An arginine on one of the strands of this leucine–tRNA ligase, from an Oscillospiraceae bacterium, is the site's most distinctive residue, with a leucine right beside it. Isoleucines, lysines and a glycine-glycine loop lie nearby. The binder is a 116-residue nanobody, numbered sequentially rather than by an antibody scheme. Every structure here is computed, and every statement about binding is a prediction drawn from a modeled interface, not a measurement.

Target, possibly a single domain of the enzyme: MTGKMACQNDWPSFDETKTAAATVEMAVQVGGKLKGTVILPADCDEETVKSAALKVEKVQKAAEGMQIVKTIYIKNRLINLIVKPQ

Starting nanobody: QVQLVESGGGLVRTGGSLRLSCAASGSISGIASAKWYRQAPGLQREWIATIYIGGYPEYASSVEGRFTGSRENEETVYLYLNNLEPEDTAVYYCEVNLEFSEDTYWGQGTQVTVSS

Co-folded model of the target and the binder:
């Protein structure tokens, strides 16, 4: 009766197809100005997106000598790092 | 082609209120941030407010508590001007950055005149 035998056979394949179909391009901003984009799986949490955003070269340059005082994250859409001088 | 239009200015008495709007058209991406400035005759342009998509508005001390900014939708930001005084008389401008553009846009401005 348990249709869960298909679950044992599904693990290897369900990620590859769905992951390729479920990526999003998100705007990365510093102080509300676009500095780049990141392409990540859909529905990533804020910390994952923030880590990727901080690797963008233009973000690193814009953040030199600055501290991040606020992060605005809108899932699947954008992350904005609001900065003030240190 | 992105065009930015401010509107909602006018003549009001001291203590009155106005709602300014800043609308972007011709873009497929929404407003990421809007900064409001004003310039009275013979004075330098003054920053007064910044509104980000998702919140976190910032205000100059000269207007804090009286002015409130909000994002209405993808293309429109409002600035509510309350308890207006004659020294608030100025042309009001918005500066907009879009979510997926490195360009910054300015409108033509909207006149606010506050009479005694």
């Amino acid at each position: 009766m348990t249709g869960k035998m298909a679950c044992q056979n599904d693990w290897p394949s369900f990620d590859e197809t769905k992951t390729a179909a479920a990526t999003v391009e998100m705007a990365v901003q510093v102080g509300g100005k676009l500095k780049g984009t990141v392409i990540l799986p859909a529905d990533c949490d804020e910390e994952t997106v923030k880590s990727a955003a901080l690797k963008v070269e233009k973000v690193q340059k814009a953040a030199e000598g600055m501290q991040i005082v606020k992060t605005i994250y809108i899932k699947n859409r954008l992350i904005n790092l609001i900065v003030k001088p240190q | 082609q992105v065009q930015l239009v401010e509107s909602g200015g006018g003549l009001v008495r001291t203590g009155g209120s106005l709602r300014l709007s800043c609308a972007a058209s011709g873009s497929i991406s929404g407003i990421a941030s809007a900064k409001w400035y004003r310039q009275a005759p013979g004075l330098q342009r003054e920053w007064i407010a910044t509104i980000y998509i998702g919140g976190y508005p910032e205000y100059a001390s000269s207007v804090e508590g009286r002015f409130t900014g909000s994002r209405e939708n993808e293309e429109t930001v409002y600035l509510y001007l309350n308890n207006l005084e004659p020294e608030d008389t100025a042309v009001y401008y918005c500066e907009v950055n879009l979510e997926f553009s490195e360009d910054t846009y300015w409108g033509q401005g909207t006149q606010v005149t506050v009479s005694s």

At the start, the binder's CDR2 lays Tyr52, Ile53 and Tyr56 over a largely hydrophobic target surface, and its Glu58 pairs with target Lys84. In CDR3, Phe100 covers the target strand from Glu25 to Ala27, while Glu102 pairs with target Lys58. The arginine, Arg77, forms salt bridges with the binder's Glu99 and framework Glu74. Each candidate edits the baseline, the best binder so far, which begins as this design.

With Gly55→Tyr/Tyr56→Asn installed, the nanobody is predicted to be an inferior binder. The new Tyr55 lies against target Lys70 and Ile72, but Asn56 has no lasting contact where the old ring rested on Lys70 and Ile82. A ring one position earlier apparently does not make up for the original, and the baseline stands.

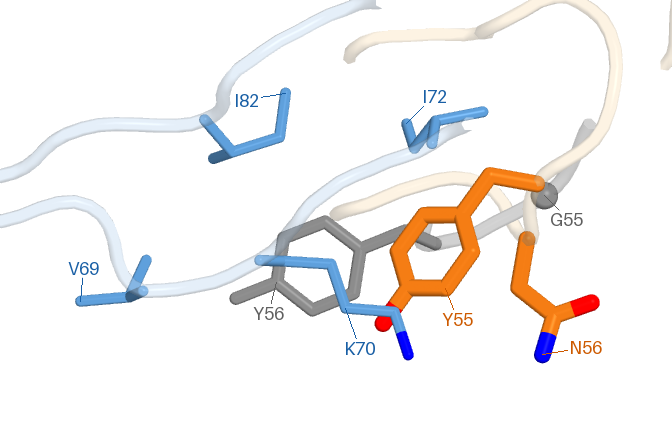
Gly55→Tyr/Tyr56→Asn near target Val69, Lys70, Ile72 and Ile82, with old side chains gray, new ones orange and target residues blue. Dashes in these pictures mark polar contacts in a single prediction; the text goes by what most predictions agree on, which may be fewer bonds.

Introduce Tyr52→Arg/Ser101→Thr and what you get is a steep decline in predicted binding, with no reliable placement on the target. Tyr52 normally covers target Gly31, Gly32, Ile72 and Ile82, whereas Ser101 only grazes target Leu34. Trading a ring that suits exposed backbone and aliphatic carbon for a positive charge is the likelier cause.

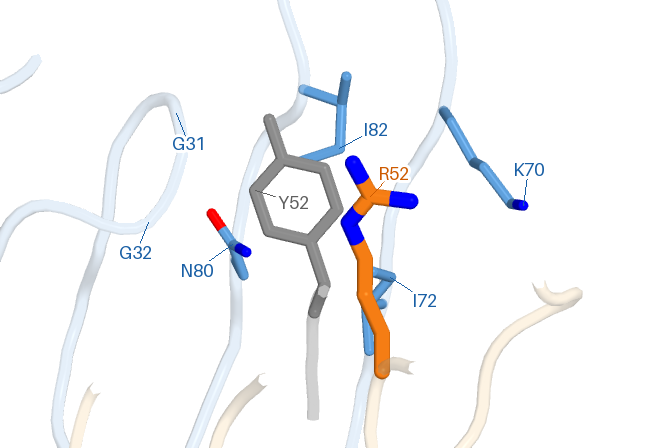
Tyr52→Arg with target Gly31, Gly32, Lys70, Ile72, Asn80 and Ile82.

Next is Tyr56→Phe/Ser101→Ile/Glu102→Asn. Predicted outcome: a large loss of affinity. No dependable complex emerges. Phe56 keeps a ring and position 101 had little contact to lose, so suspicion falls on Glu102, which touched target Leu34 and paired with Lys58. Asparagine is shorter and cannot form that salt bridge.

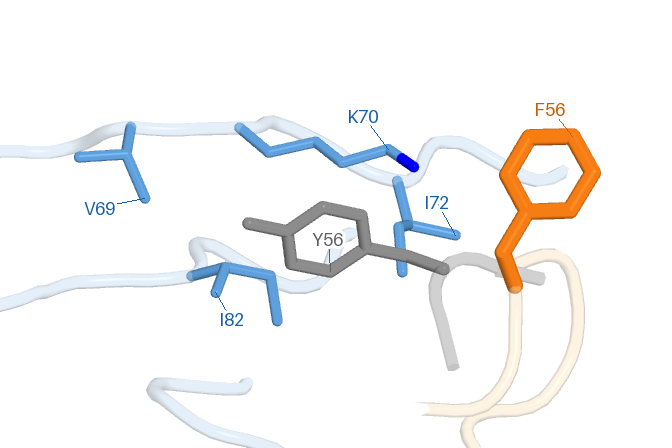
Tyr56→Phe with target Val69, Lys70, Ile72 and Ile82.

With Tyr52→Lys/Gly55→Arg/Tyr56→Leu installed, the nanobody is expected to be a far weaker binder. Its position on the target becomes uncertain. CDR2 gives up both rings around target Ile72 and Ile82 and gains positive charge near Lys70, plausibly a poor match on both counts.

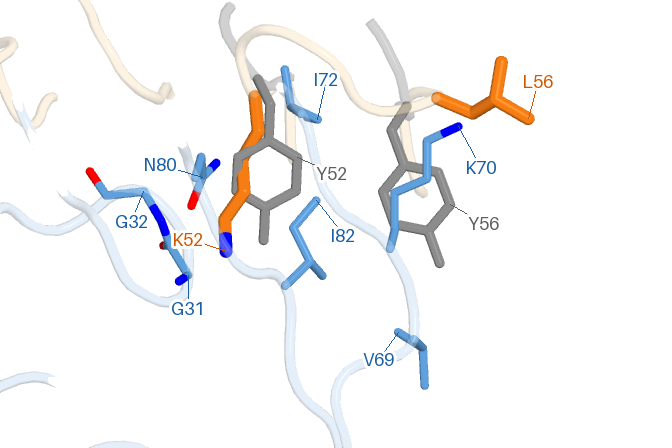
Tyr52→Lys/Tyr56→Leu laid onto the baseline pose, with target Gly31, Gly32, Val69, Lys70, Ile72, Asn80 and Ile82.

Introduce Ile53→Leu/Asn97→Arg/Thr104→Ser and modeled binding declines. The nanobody docks differently. Position 53 leaves target Ile74 and Leu78 for Lys55, and Ser104, like the threonine, makes no stable contact. Arg97 abandons target Lys33, forming salt bridges with Asp45 and Glu47 and a hydrogen bond to Thr48. An arginine may be unwelcome beside that lysine and drawn to the acidic patch instead.

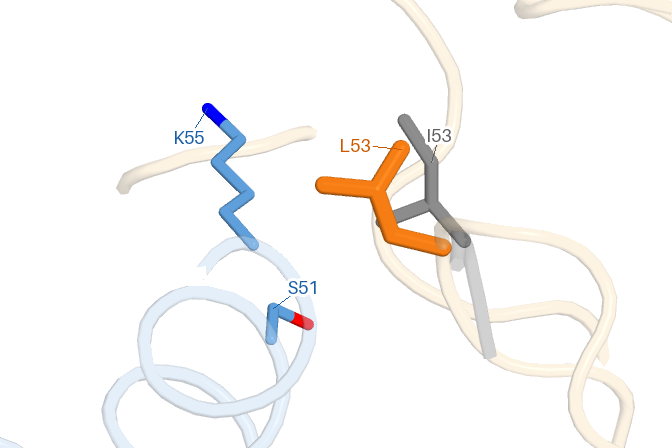
Ile53→Leu with the old binder laid onto the new pose, near target Ser51 and Lys55.

Next is Ile53→Leu/Glu58→Arg/Glu99→Asp. Predicted outcome: a large loss of affinity. The binder finds no convincing position. Arg58 puts a like charge where glutamate paired with target Lys84, Asp99 shortens the reach toward Arg77 and Leu78, and Leu53 reshapes the contact with Ile74. Their separate effects cannot be told apart.

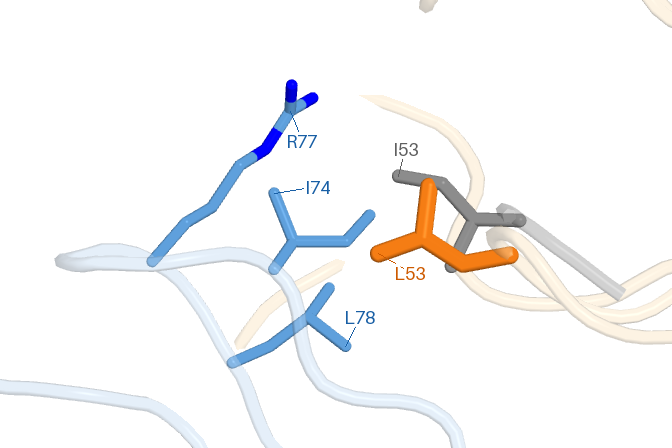
Ile53→Leu laid onto the baseline pose, with target Ile74, Arg77 and Leu78.

With Ala32→Asp/Tyr52→His/Glu58→Val installed, the nanobody is predicted to be a much poorer binder. No trustworthy arrangement appears. Histidine offers a smaller, more polar cover for the target's glycine loop and isoleucines, and valine cannot pair with target Lys84. Aspartate also brings a charge where alanine just brushed target Gln29 and Gly32.

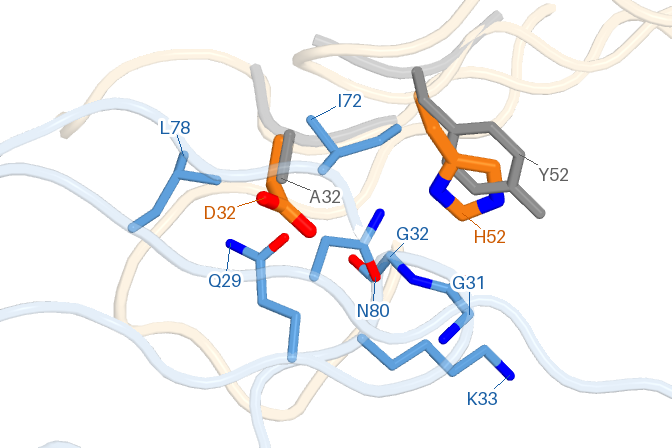
Tyr52→His/Ala32→Asp laid onto the baseline pose, with target Gln29, Gly31, Gly32, Lys33, Ile72, Leu78 and Asn80.

Introduce Ala32→Leu/Tyr52→Arg/Ile53→Leu and computed binding falls sharply. Again the docking is unresolved. Leu32 adds bulk near target Gln29 and Leu53 shifts the branching beside Ile74 and Leu78, but the edit shared with an earlier steep drop is Tyr52→Arg. That strengthens the case for tyrosine without isolating it.

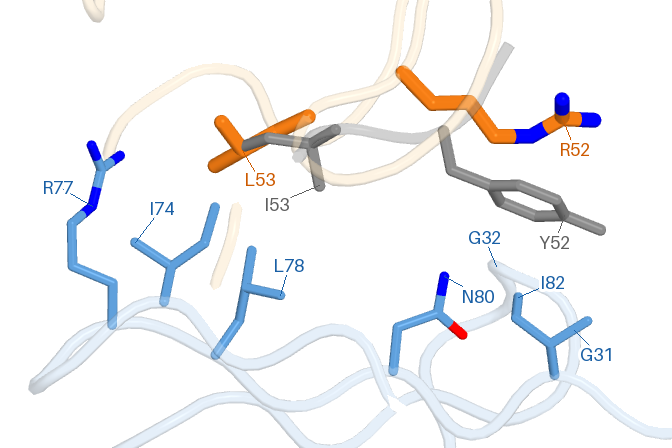
Ile53→Leu/Tyr52→Arg with target Gly31, Gly32, Ile74, Arg77, Leu78, Asn80 and Ile82.

Next is Ile53→Val/Tyr56→Val/Phe100→Val. Predicted outcome: a loss of affinity. Val53 keeps target Ile74 but loses Leu78, and Val56 only skims Lys70. Val100 hardly reaches target Leu34, whereas phenylalanine spanned Glu25, Met26, Ala27 and Thr37. Valine seems too small to stand in for the rings.

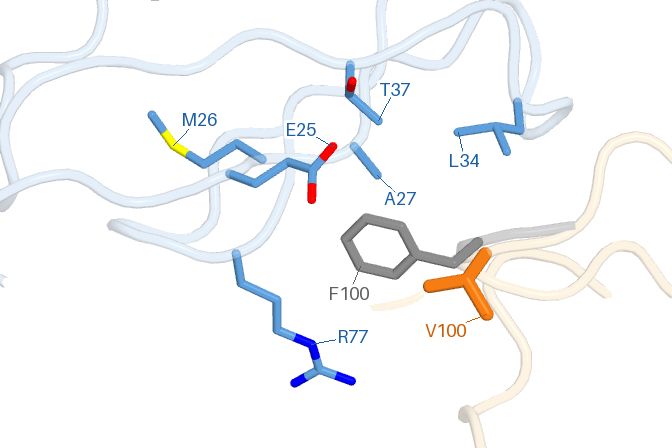
Phe100→Val with target Glu25, Met26, Ala27, Leu34, Thr37 and Arg77.

With Gly54→Tyr/Glu102→Gln installed, the nanobody is expected to be a markedly inferior binder. It cannot be placed with confidence. Gly54 lay lightly against target Ile72 and Ile74, where a ring may be hard to fit. Gln102 keeps glutamate's length but not the charge that paired with target Lys58. Either could be responsible.

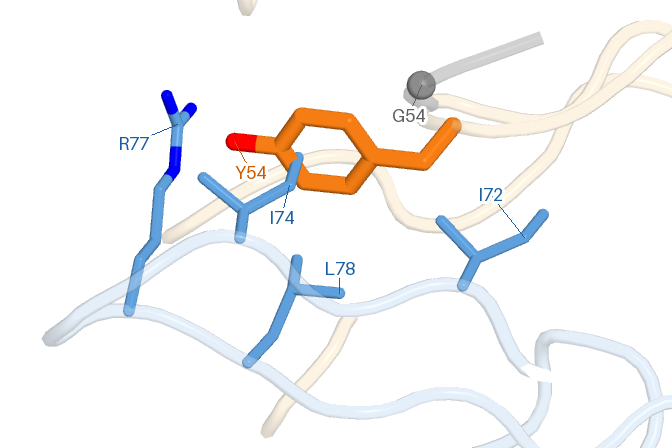
Gly54→Tyr laid onto the baseline pose, with target Ile72, Ile74, Arg77 and Leu78.

Introduce Ile53→Val/Glu99→Ile and what you get is an improvement in predicted binding. Val53 lets go of target Ile74, and both new side chains rest against Leu78. Position 99 loses its salt bridge to target Arg77, but that arginine gains a backbone hydrogen bond with binder Ser29 and no longer sits close to the like-charged binder Arg71. Nonpolar contact around Leu78 may be worth more than the ion pair. This candidate becomes the baseline.

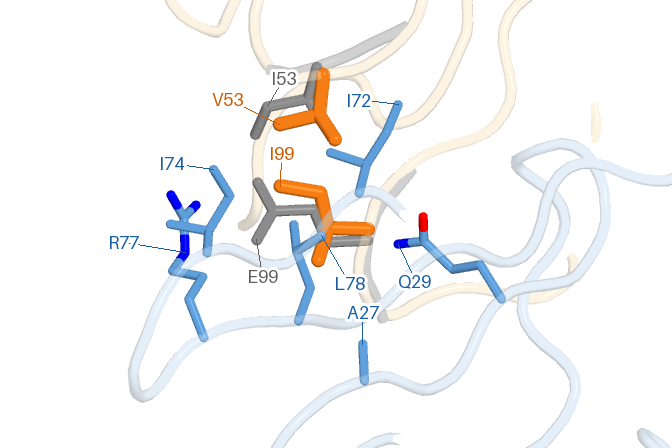
Glu99→Ile/Ile53→Val with target Ala27, Gln29, Ile72, Ile74, Arg77 and Leu78.

Next is Tyr52→Val/Asn97→Ser/Phe100→Tyr. Predicted outcome: a large loss of affinity. No credible complex forms. Valine probably cannot span the target's glycine loop and isoleucines as Tyr52 does. Serine also shortens the side chain against target Lys33, and Tyr100 adds a hydroxyl to the ring lying on Met26, Ala27 and Thr37.

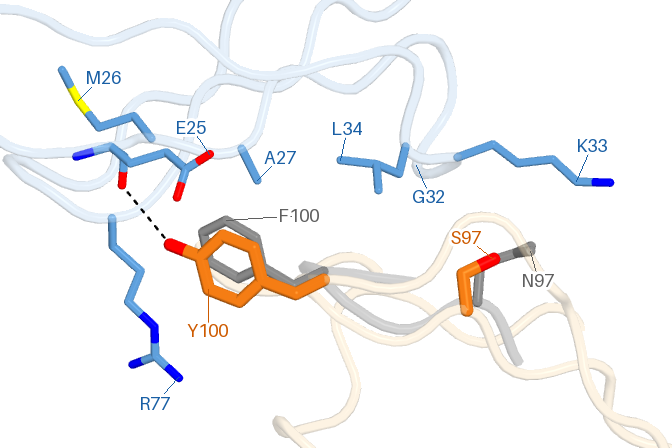
Phe100→Tyr/Asn97→Ser with target Glu25, Met26, Ala27, Gly32, Lys33, Leu34 and Arg77.

With Asn97→Thr/Ser101→Asp installed, the nanobody is predicted to be a far inferior binder. Asn97 leaned on target Lys33, but the branched threonine only grazes Gly32, Lys33 and Leu34. Asp101 stays as marginal as the serine. Elsewhere, binder Val53 regains target Ile74 and Tyr56 loses Ile72. The looser fit at 97 may matter, though these shifts hardly explain so large a drop.

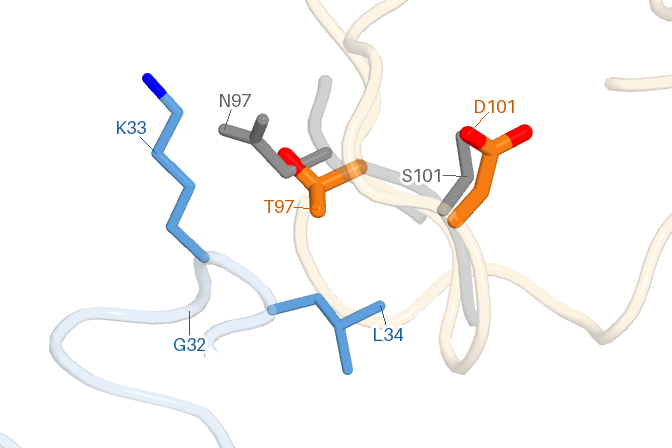
Asn97→Thr/Ser101→Asp with target Gly32, Lys33 and Leu34.

Introduce Asn97→Asp/Ile99→Glu and modeled binding declines steeply. Asp97 still meets target Lys33, which gains a hydrogen bond from binder Thr104, and Glu99 restores its salt bridge with Arg77. However, that arginine loses its links to binder Ser29 and Glu74, and Tyr56 slips off target Ile82. Adding acids near the target's basic residues appears to be no sure gain.

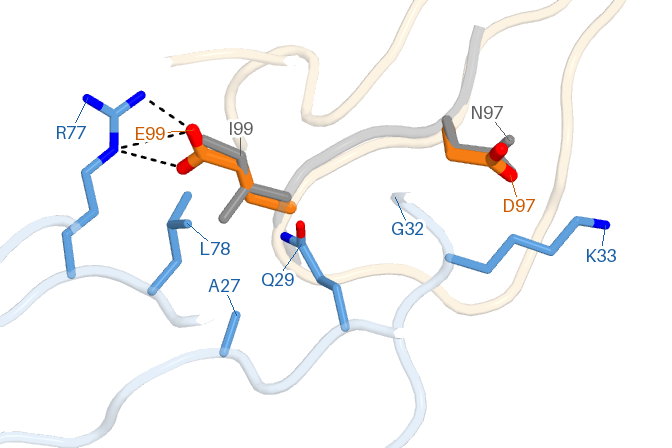
Ile99→Glu/Asn97→Asp with target Ala27, Gln29, Gly32, Lys33, Arg77 and Leu78.

Next is Ser33→Asp/Tyr52→Trp. Predicted outcome: a large loss of affinity. Trp52 keeps target Gly31, Ile72 and Ile82 but loses Gly32, and Tyr56 leaves Ile82. Asp33, like the serine, just brushes the glycine loop. New contacts from binder Asn97 to target Gly32 and from Thr104 to Lys33 do not compensate. The larger ring may displace its neighbor, or the charge may sit badly against the loop.

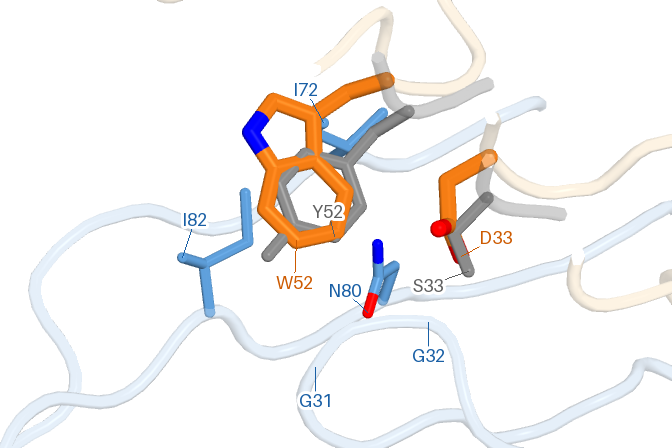
Tyr52→Trp/Ser33→Asp with target Gly31, Gly32, Ile72, Asn80 and Ile82.

With Ala32→Thr/Ser101→Asp/Thr104→Ser installed, the nanobody is expected to be a superior binder. Alanine scarcely reached target Gln29, while Thr32 sits against it and forms a hydrogen bond, the most plausible source of the gain. Asp101 and Ser104 only graze target Leu34 and Lys33, respectively, and binder Val53 and Tyr56 lose Leu78 and Ile72. All three edits enter the baseline. Asp101 is evidently tolerable here, which points to Thr97 in the earlier drop.

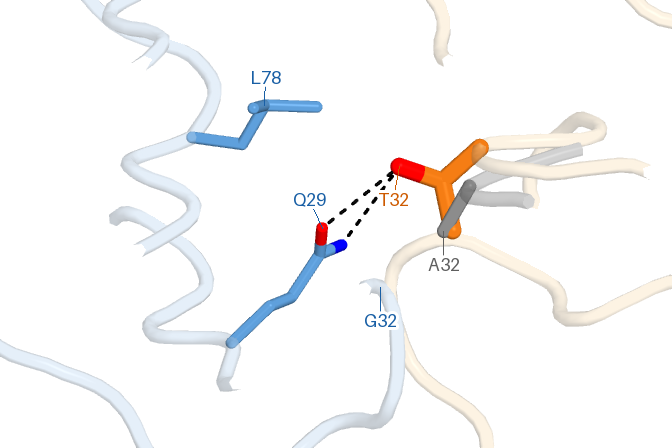
Ala32→Thr with target Gln29, Gly32 and Leu78.

Introduce Gly30→Met/Ala34→Ser and predicted binding improves. Glycine offered no consistent contact, but Met30 lies against target Arg77, whose backbone hydrogen bond with binder Ser29 disappears. A flexible nonpolar side chain suits arginine's long carbon stem. Position 34 stays off the target, though an indirect effect remains possible. Both edits are carried into the baseline.

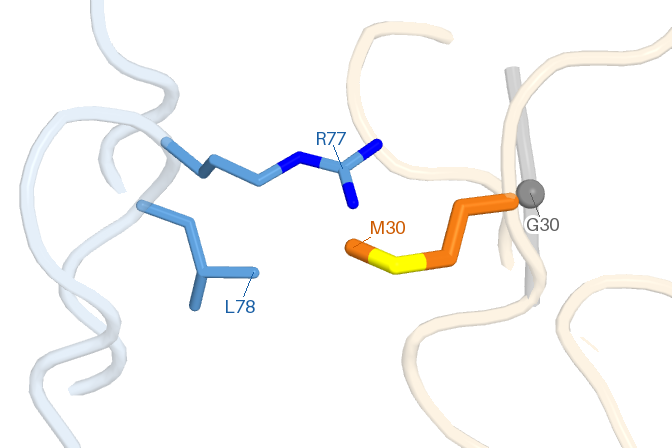
Gly30→Met with target Arg77 and Leu78.

Next is Ser33→Gly/Lys35→Glu/Ile99→Val. Predicted outcome: a large loss of affinity. In this baseline Ile99 touches target Arg77 and Leu78 and has a backbone hydrogen bond with Gln29. The shorter valine keeps only Leu78. Positions 33 and 35 lose their faint touch on the glycine loop, and a new salt bridge from binder Glu95 to target Lys33 does not offset the changes. Reach at 99 probably matters.

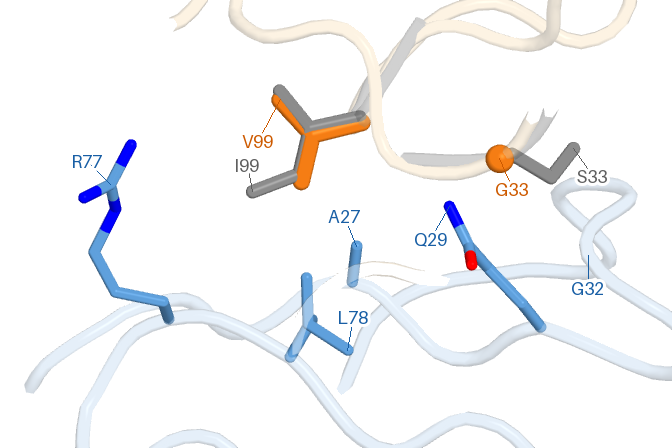
Ile99→Val/Ser33→Gly with target Ala27, Gln29, Gly32, Arg77 and Leu78.

With Gly54→Glu/Glu58→Leu installed, the nanobody is predicted to be a roughly equivalent binder. Glu54 settles against target Ile74, which glycine only skimmed, while Leu58 gives up the salt bridge to Lys84. Binder Glu95 again pairs with target Lys33. Gains and losses may cancel, or the Lys84 bridge may contribute little. The baseline is unchanged.

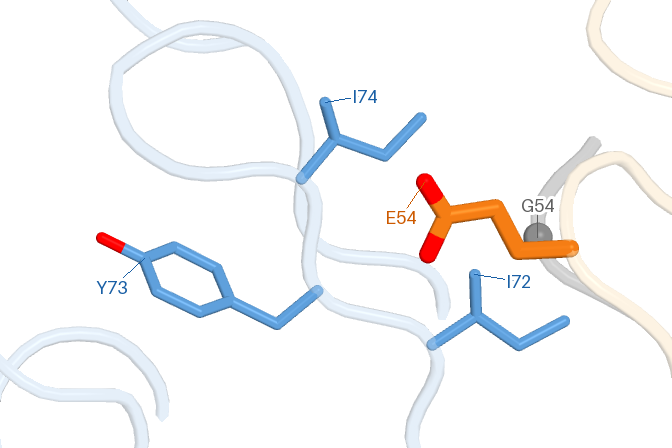
Gly54→Glu with target Ile72, Tyr73 and Ile74.

The best design overall carries Gly30→Met/Ala32→Thr/Ala34→Ser/Ile53→Val/Glu99→Ile/Ser101→Asp/Thr104→Ser. It is predicted to bind far better than the starting nanobody, and its interface is modeled with confidence.

Final nanobody: QVQLVESGGGLVRTGGSLRLSCAASGSISMITSSKWYRQAPGLQREWIATIYVGGYPEYASSVEGRFTGSRENEETVYLYLNNLEPEDTAVYYCEVNLIFDEDSYWGQGTQVTVSS

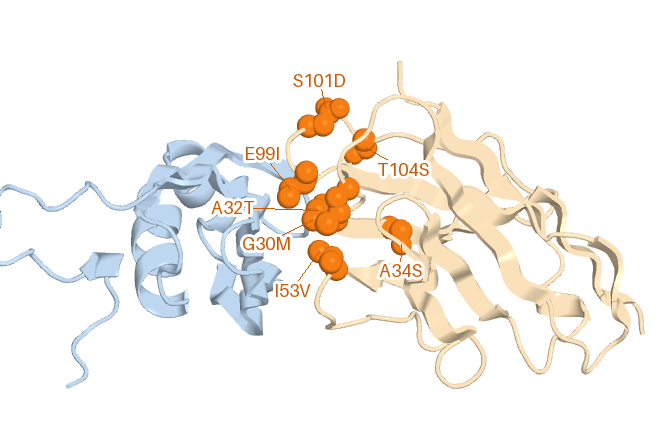
The whole final complex, with the target pale blue, the binder pale orange and side chains that differ from the start as orange spheres.

For this target, the predictions favor aromatic cover from binder Tyr52 over the glycine loop, Ile72 and Ile82, from Tyr56 over Val69, Lys70 and Ile82, and from Phe100 over Glu25 to Ala27 and Thr37. Around target Arg77 and Leu78 they favor nonpolar side chains with enough reach, binder Met30 and Ile99, while Glu74 supplies the countercharge. Target Gln29 suits a small hydrogen-bonding partner such as Thr32. Along the target's Gly32 and Lys33, the favored design keeps Asn97 and has a hydrogen bond from Ser104. Binder Glu102 looks worth keeping opposite target Lys58, whereas Glu58 seems more negotiable.

The predictions discourage replacing Tyr52 or Asn97, shrinking the rings at 56 and 100, putting valine or glutamate at 99, and adding positive charge opposite the target's lysines. Since every candidate combines edits, these preferences for individual positions remain inferences.